Client: The target is the toxin RelE1 from Devosia, possibly just one domain of it. What site are we looking at?

Consultant: A surface formed by a strand near its N-terminus and the neighbouring helices.

Client: Here is the target sequence: MPHLAYTDQALRDLQRLRAFLLVKNLRAAARAGETILSYLDALETAPEIGRPLDAKRRELVIPFSNGGYVALYEYLPLENLIVVQSIRHQNEISGG

And the starting binder, a nanobody: EVQLVESGGGLVQAGGSLRLSCVASGITISGRTLAWYRQPPGNERDWVATIRPTSTHYADSVKGRFTVSRDNAKNTLYLQMNSLEPEDTATYYCWDFNEQIWGQGTLVTVSS

Backbone model:
């Protein structure tokens, strides 16, 4: 099975998304983080479940509460690797 | 207060070995996913290794030379670094995926 790795940007995105929710509710911030990580961990068993965005990248929709998140990732089968590139709330403009 | 504190960095000659420690407080590391990252001078942080409850994973550049482990009794994550090369020079950070925090980092300098 491929293993999951996060870029520095993806980790910064996790911190930003947590910080946004911490203003309102510590438990919601914790639950959102757990949900995001749980959905991304599933990529190790189903690396192609995200919808194709372009030739190399895929998007995984992560439902949460009355909204959700979108993770941008790349599956590299020759390297046995999944690289999470970025994560955003679905109302945010995709980072490029 | 949740904290991660890295230590064990220093100056070492190429081919040498070093063991880094990441001591956690305010959380229990047992059963958690944690990672080591490194930031070479003037560069972004690069992934080094991940430890999950049942598995470990390594970047290709460190496979066979580095080993990540944990000691639940001491609440400490370790990175054993062998056969060090100058390109391993970096500030090394530990990361906890659950709390989404870094430590302060520990500098490793590998001289030829």
């Amino acid at each position: 099975m491929p293993h999951l790795a996060y870029t520095d940007q993806a980790l910064r995105d996790l911190q930003r998304l947590r910080a946004f929710l911490l203003v309102k509710n510590l438990r919601a911030a914790a639950r959102a983080g757990e949900t995001i990580l749980s959905y991304l961990d599933a990529l190790e068993t189903a690396p192609e479940i995200g919808r194709p965005l372009d030739a190399k990248r895929r998007e995984l929709v992560i439902p949460f509460s009355n909204g959700g998140y979108v993770a941008l990732y790349e599956y590299l089968p020759l390297e046995n690797l999944i690289v999470v590139q970025s994560i955003r709330h679905q109302n945010e403009i995709s980072g490029g | 207060e949740v904290q991660l504190v890295e230590s064990g960095g220093g100056l070492v000659q190429a081919g040498g070995s070093l063991r880094l420690s990441c001591v956690a407080s305010g959380i229990t590391i047992s059963g958690r996913t944690l990672a080591w990252y490194r930031q070479p001078p003037g560069n972004e942080r690069d992934w080094v290794a991940t430890i999950r409850p049942t598995s470990t994973h390594y970047a290709d550049s460190v496979k066979g030379r580095f080993t990540v482990s944990r000691d639940n009794a001491k609440n400490t994550l370790y990175l054993q670094m062998n056969s060090l090369e100058p390109e391993d020079t970096a500030t090394y950070y530990c990361w906890d995926f659950n709390e989404q925090i870094w430590g302060q980092g520990t500098l490793v300098t590998v001289s030829s």

How do they meet?

Consultant: All structures and outcomes here are inferred from computed predictions, not measured. Numbering runs sequentially along each chain, without an antibody scheme.

The binder's framework residues Tyr37, Trp47 and Trp102 cover target His3, Ala5, Tyr6 and Leu11. In CDR2, Arg52 forms salt bridges with target Asp41 and Glu44. CDR3 lies mostly against the helices, where its Glu99 pairs with target Arg18. Each step is compared with the incumbent, the best design so far.

Client: What is the expected affinity change for Q100Y/I101S, in CDR3?

Consultant: None to speak of, so the start remains the incumbent. Tyr100 keeps glutamine's contacts with target Leu14, Gln15 and Arg18, reaches Leu37 and hydrogen-bonds to the Gly33 backbone. Position 101 only grazes target Gln15 either way. The contacts don't explain why the extra reach earns nothing.

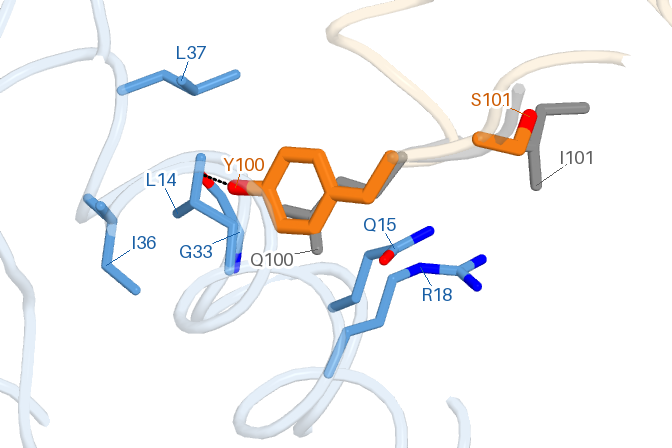
Q100Y/I101S, with old side chains gray, new ones orange, and target residues, including Leu14, Arg18 and Gly33, blue. Each close-up shows one of several predicted models, with close polar atoms joined by dashes; a bond that most other predictions lack is treated as absent in the text.

Client: Is binding better after H57E/E99D, or not?

Consultant: It's predicted to be far worse. His57, in CDR2, rested against target His3, and Glu99 paired with target Arg18; now the binder can't be placed reliably. Aspartate may be too short for that pairing, but either edit could be responsible.

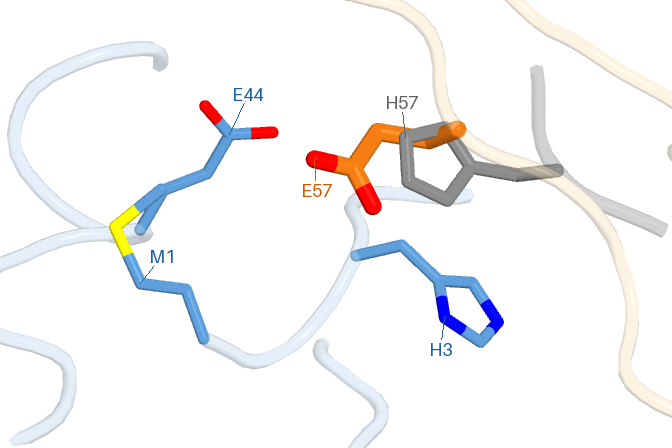
H57E beside target Met1, His3 and Glu44.

Client: How does R52Y/H57T change binding?

Consultant: It sharply erodes predicted binding, leaving no dependable pose. Tyrosine lacks the charge that Arg52 offered target Asp41 and Glu44, though replacing the histidine facing target His3 may also matter.

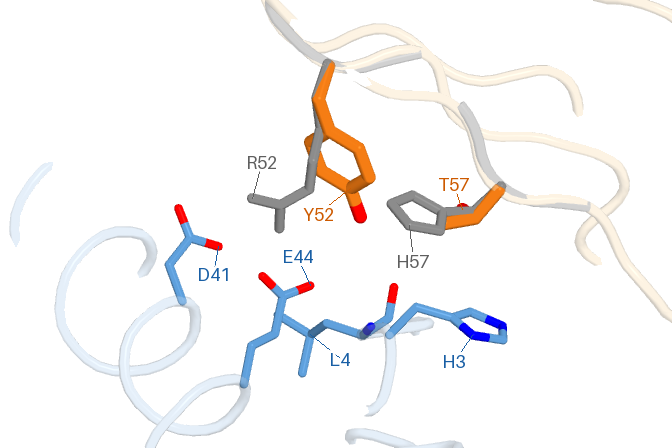
R52Y/H57T laid onto the incumbent's pose, near target His3, Asp41 and Glu44.

Client: Is the variant with R52L alone a stronger binder?

Consultant: No, it's modelled as far weaker, with no settled placement. Leucine can't form either of arginine's salt bridges, which suggests that the target's acidic patch needs a positive partner.

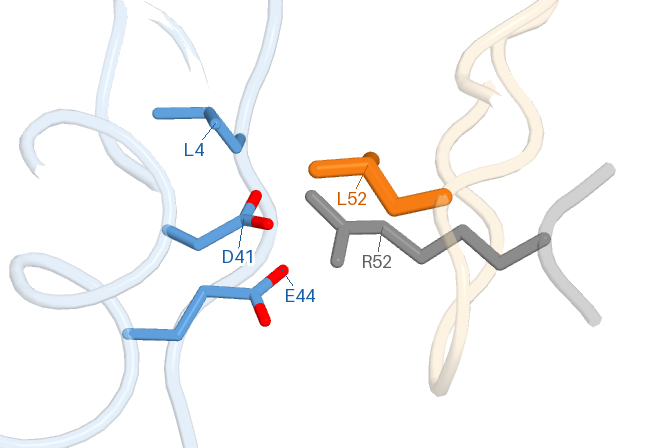
R52L near target Leu4, Asp41 and Glu44.

Client: Would R52I count as affinity-maturing?

Consultant: No, expected affinity falls steeply, and the pose is again uncertain. Isoleucine branches differently from leucine but fares similarly, pointing to the lost pairing with the target's acids.

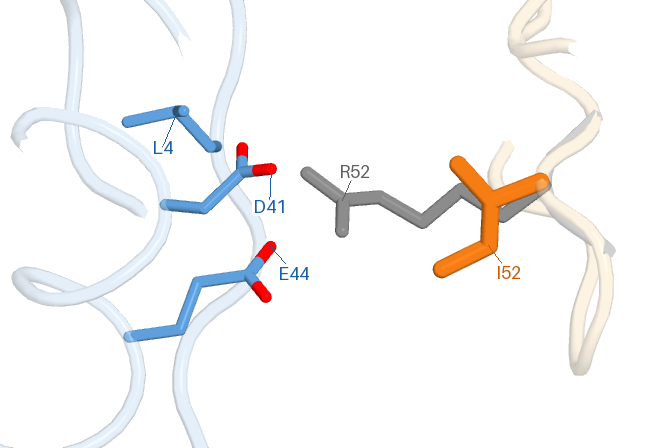
R52I overlaid on the incumbent's pose, with target Leu4, Asp41 and Glu44.

Client: Evaluate the effect of F97N/N98K, in CDR3.

Consultant: There's no discernible effect on predicted affinity, and the incumbent stays. Phe97 lay against target Tyr6 and Leu37, which Asn97 only brushes, while position 98 remains peripheral. The binder shifts, gaining contacts with target His3, Asp8 and Leu81 but losing its Asp41 salt bridge and some contact with Gln15. Those changes may cancel.

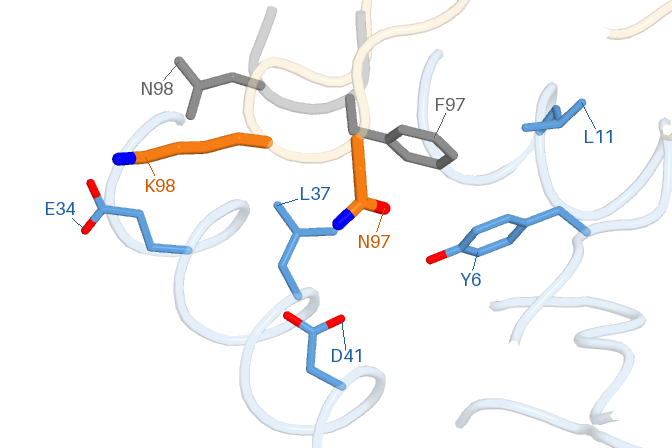
F97N/N98K with target Tyr6, Glu34, Leu37 and Asp41.

Client: What affinity change is expected for R52K?

Consultant: An increase, making this the new incumbent. Lys52 keeps the salt bridge to target Glu44 and gives up the one to Asp41. Given the uncharged replacements, a positive charge near target Glu44 seems to be what counts. Why lysine beats arginine isn't evident from the contacts.

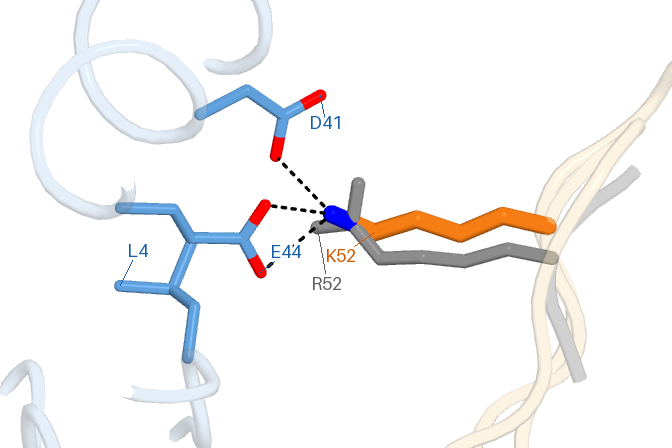
R52K beside target Leu4, Asp41 and Glu44.

Client: Is binding better after adding T50N/F97K?

Consultant: Better in the prediction, yes, and both edits carry forward. In CDR2, Thr50 had no steady contact, whereas Asn50 hydrogen-bonds to the backbone of target Leu4, a natural job for an amide beside a strand. Phe97, which touched target Tyr6 and Leu11 in the incumbent, gives way to a lysine that lies along Leu37 and pairs with Asp41, the acid released by R52K.

Elsewhere, the framework gains contacts with target Asp8 and Leu11, while CDR3 loses some with Gln15. Neither edit can take sole credit.

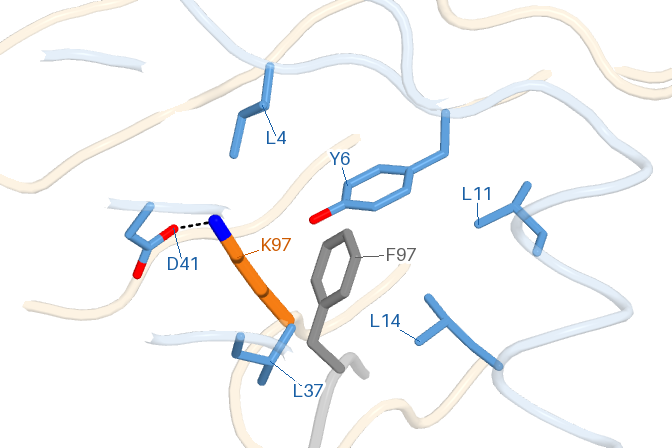
F97K among target Tyr6, Leu11, Leu37 and Asp41.

Client: Briefly, what does H57S/Q100I do to binding?

Consultant: It boosts modelled binding, and the variant becomes the incumbent. Ser57 still touches target His3, though without the hydrogen bond His57 had just acquired. Gln100 had come to rest on target Leu37; Ile100 instead fits against Leu14, Gln15 and Arg18, whose carbon-rich portions plausibly suit a hydrophobic side chain. Binder Glu99 also regains its salt bridge to target Arg18, and binder Trp102 reaches target Gln15. The gain belongs to the two edits jointly.

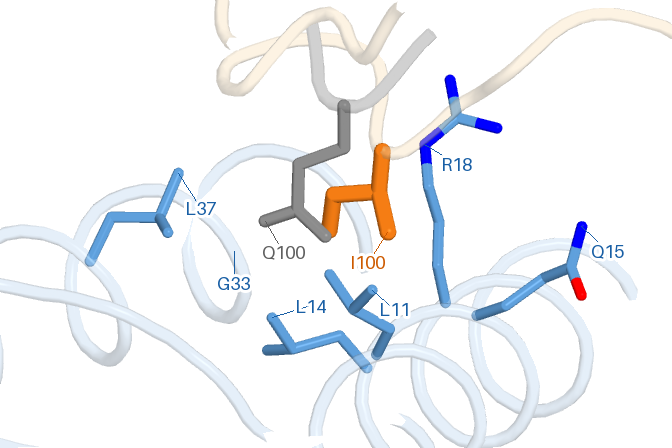
Q100I with target Leu14, Gln15, Arg18 and Leu37.

Client: Does S57T make a stronger binder?

Consultant: No, it's predicted to bind about as well, so Ser57 stays. Both small hydroxyl side chains sit against target His3, and the extra methyl seems to add nothing.

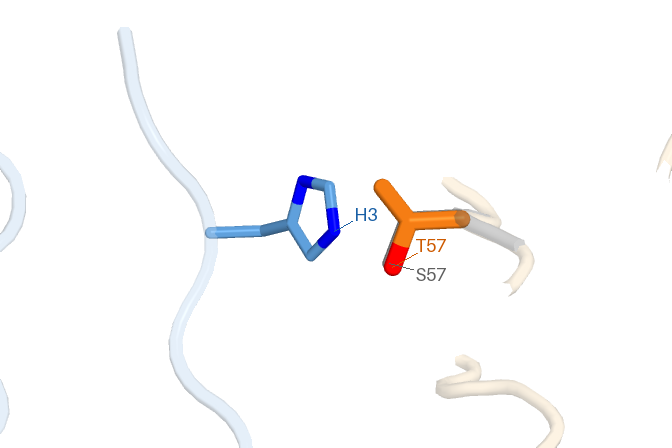
S57T next to target His3.

Client: Would W95M/E99Q, in CDR3, mature affinity?

Consultant: No, it erodes computed affinity severely, and no trustworthy pose emerges. Trp95 covered target Tyr6 and Leu11, while Glu99 held target Arg18 by a salt bridge and a backbone hydrogen bond. A broad ring and a charge vanish together, so their costs can't be separated.

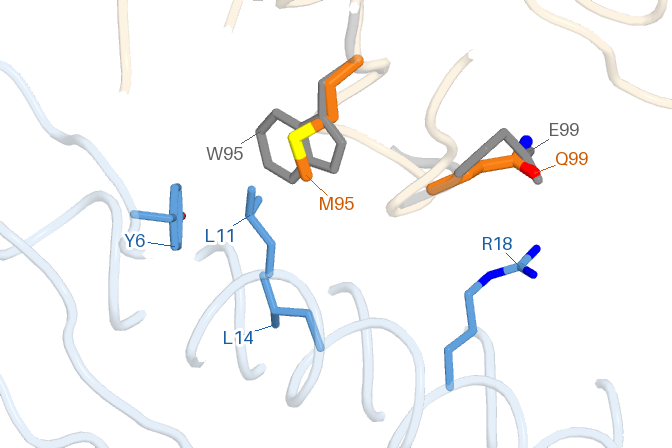
W95M/E99Q laid onto the incumbent's pose, near target Tyr6, Leu11 and Arg18.

Client: Assess the effect of K97H/I100L on affinity.

Consultant: Predicted affinity decreases. His97 touches target Tyr6 and Leu37 but loses lysine's salt bridge to Asp41, consistent with a shorter, mostly neutral side chain. Leu100 keeps target Leu14 but lets go of Gln15 and Arg18. Either loss could contribute.

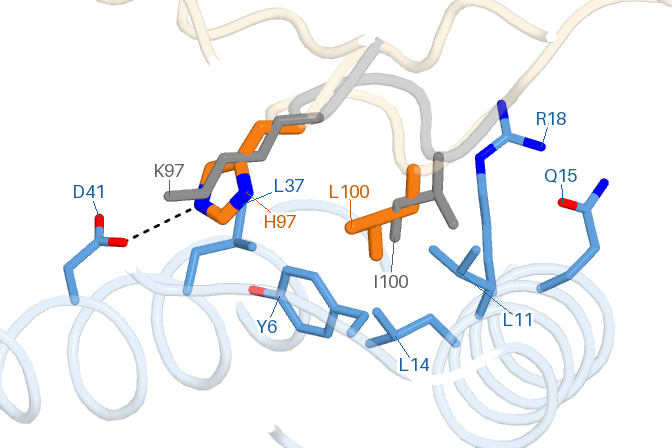
K97H/I100L with target Tyr6, Leu14, Arg18, Leu37 and Asp41.

Client: What is the expected change for S57F/I100L?

Consultant: A decrease in affinity. Phe57 meets target His3 as serine did, but Leu100 again misses target Gln15. Binder Glu99 also loses its salt bridge, and Trp102 its contact with target Gln15. Isoleucine's shape may fit this helix better, though I100L isn't tested alone.

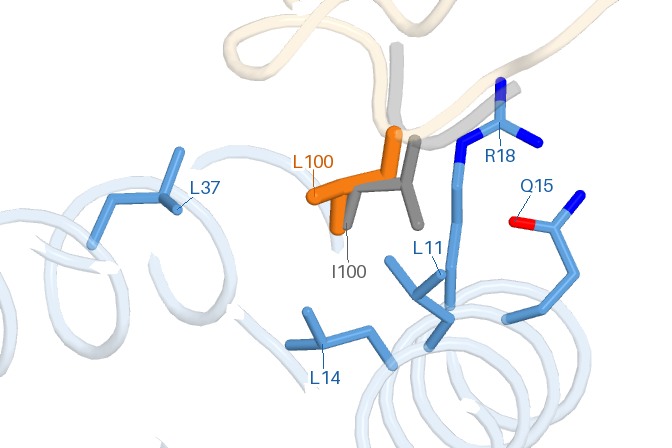
I100L beside target Leu14, Gln15 and Arg18.

Client: Is binding better after N50L/K52W, or not?

Consultant: It's much worse in the model, which finds no convincing placement. Leucine's side chain can't replace the hydrogen bond to target Leu4, and bulky tryptophan can't replace the salt bridge to target Glu44. CDR2 probably loses its polar anchoring.

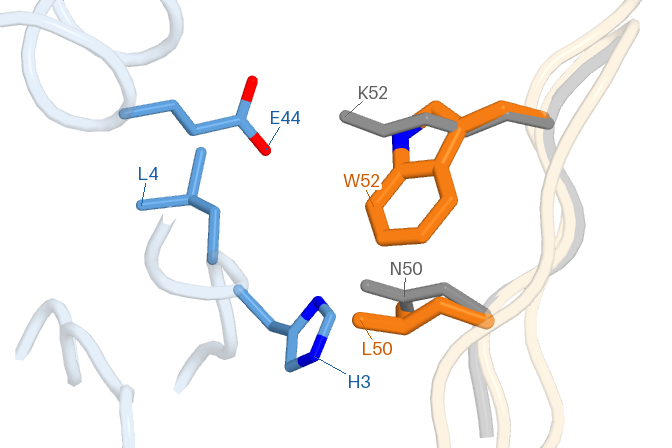
N50L/K52W overlaid on the incumbent's pose, with target His3, Leu4 and Glu44.

Client: How does S57R/W95Y change binding?

Consultant: It greatly erodes predicted binding and leaves the pose unresolved. Tyrosine may not fill tryptophan's space over target Tyr6 and Leu11, or a long, charged arginine may sit poorly by target His3.

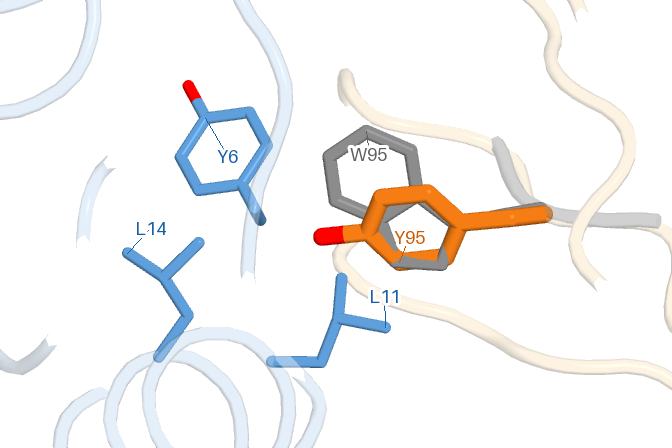
W95Y laid onto the incumbent's pose, near target Tyr6, Leu11 and Leu14.

Client: Is the W95R/I100W variant a stronger binder?

Consultant: No, it's expected to be far weaker, and it adopts a different pose. Trp100 spreads beyond isoleucine's patch to target Leu21, Ala29 and Ile36, among others. Arg95, however, loses target Leu11 and only skims Tyr6 and Leu37. Broader contact at one position evidently doesn't guarantee a better interface.

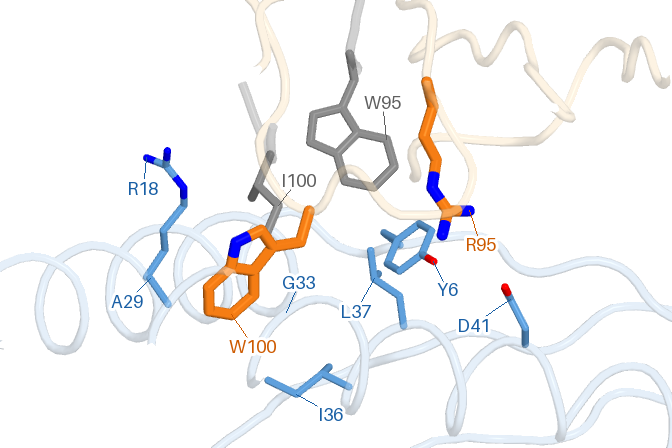
W95R/I100W with target Tyr6, Arg18, Ala29, Ile36 and Leu37.

Client: Would S57P/W95Q be considered affinity-maturing?

Consultant: No, modelled affinity drops sharply, with no clear binding position. Glutamine offers a smaller, polar surface where tryptophan covered target Tyr6 and Leu11. Proline might also distort the binder's backbone near target His3.

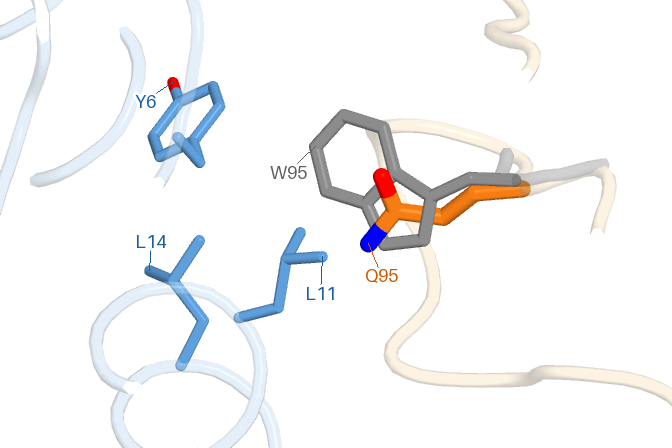
W95Q overlaid on the incumbent's pose, beside target Tyr6, Leu11 and Leu14.

Client: Evaluate the effect of W95N/E99P.

Consultant: Predicted affinity decreases greatly, and the placement is unreliable. Asparagine is probably too small and polar for the target's Tyr6 and Leu11 patch, while proline removes the charge facing target Arg18 and constrains the loop. Either might cause the drop.

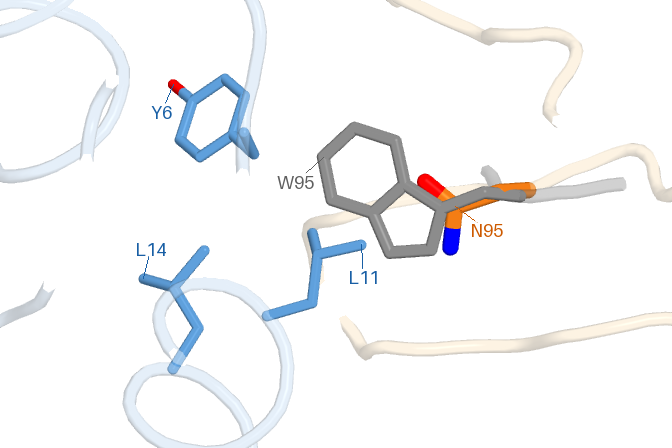
W95N near target Tyr6, Leu11 and Leu14.

Client: Which design comes out best overall?

Consultant: The one carrying T50N/R52K/H57S/F97K/Q100I. It's predicted to be far better than the start, with a confidently modelled interface.

Its sequence is: EVQLVESGGGLVQAGGSLRLSCVASGITISGRTLAWYRQPPGNERDWVANIKPTSTSYADSVKGRFTVSRDNAKNTLYLQMNSLEPEDTATYYCWDKNEIIWGQGTLVTVSS

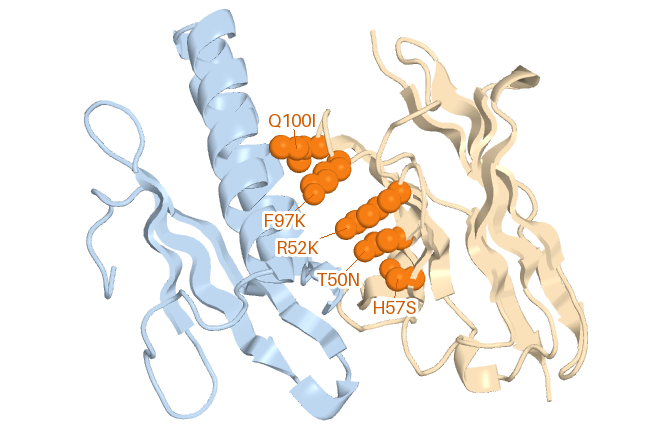
The final complex, with the target pale blue, the binder pale orange, and side chains that differ from the start as orange spheres.

Client: What does this target want from a binder?

Consultant: The predictions favor a hydrophobic centre ringed by matched charges. Binder Tyr37, Trp95 and Trp102 gather on the target's Tyr6 and Leu11 patch, while binder Trp47 covers target His3, Ala5 and Leu81. Around them, binder Arg45, Lys52, Lys97 and Glu99 pair with target Asp8, Glu44, Asp41 and Arg18, respectively.

The clearest preference is a positive charge at binder position 52, ideally lysine. Paired edits also support an amide at 50 for the target's strand, lysine at 97 and isoleucine at 100. Serine or threonine serves at 57.

The predictions argue against uncharged residues at 52 and, less firmly, leucine at 100. They also favor keeping Trp95 and Glu99: every variant replacing either fares far worse, although each carries a second edit.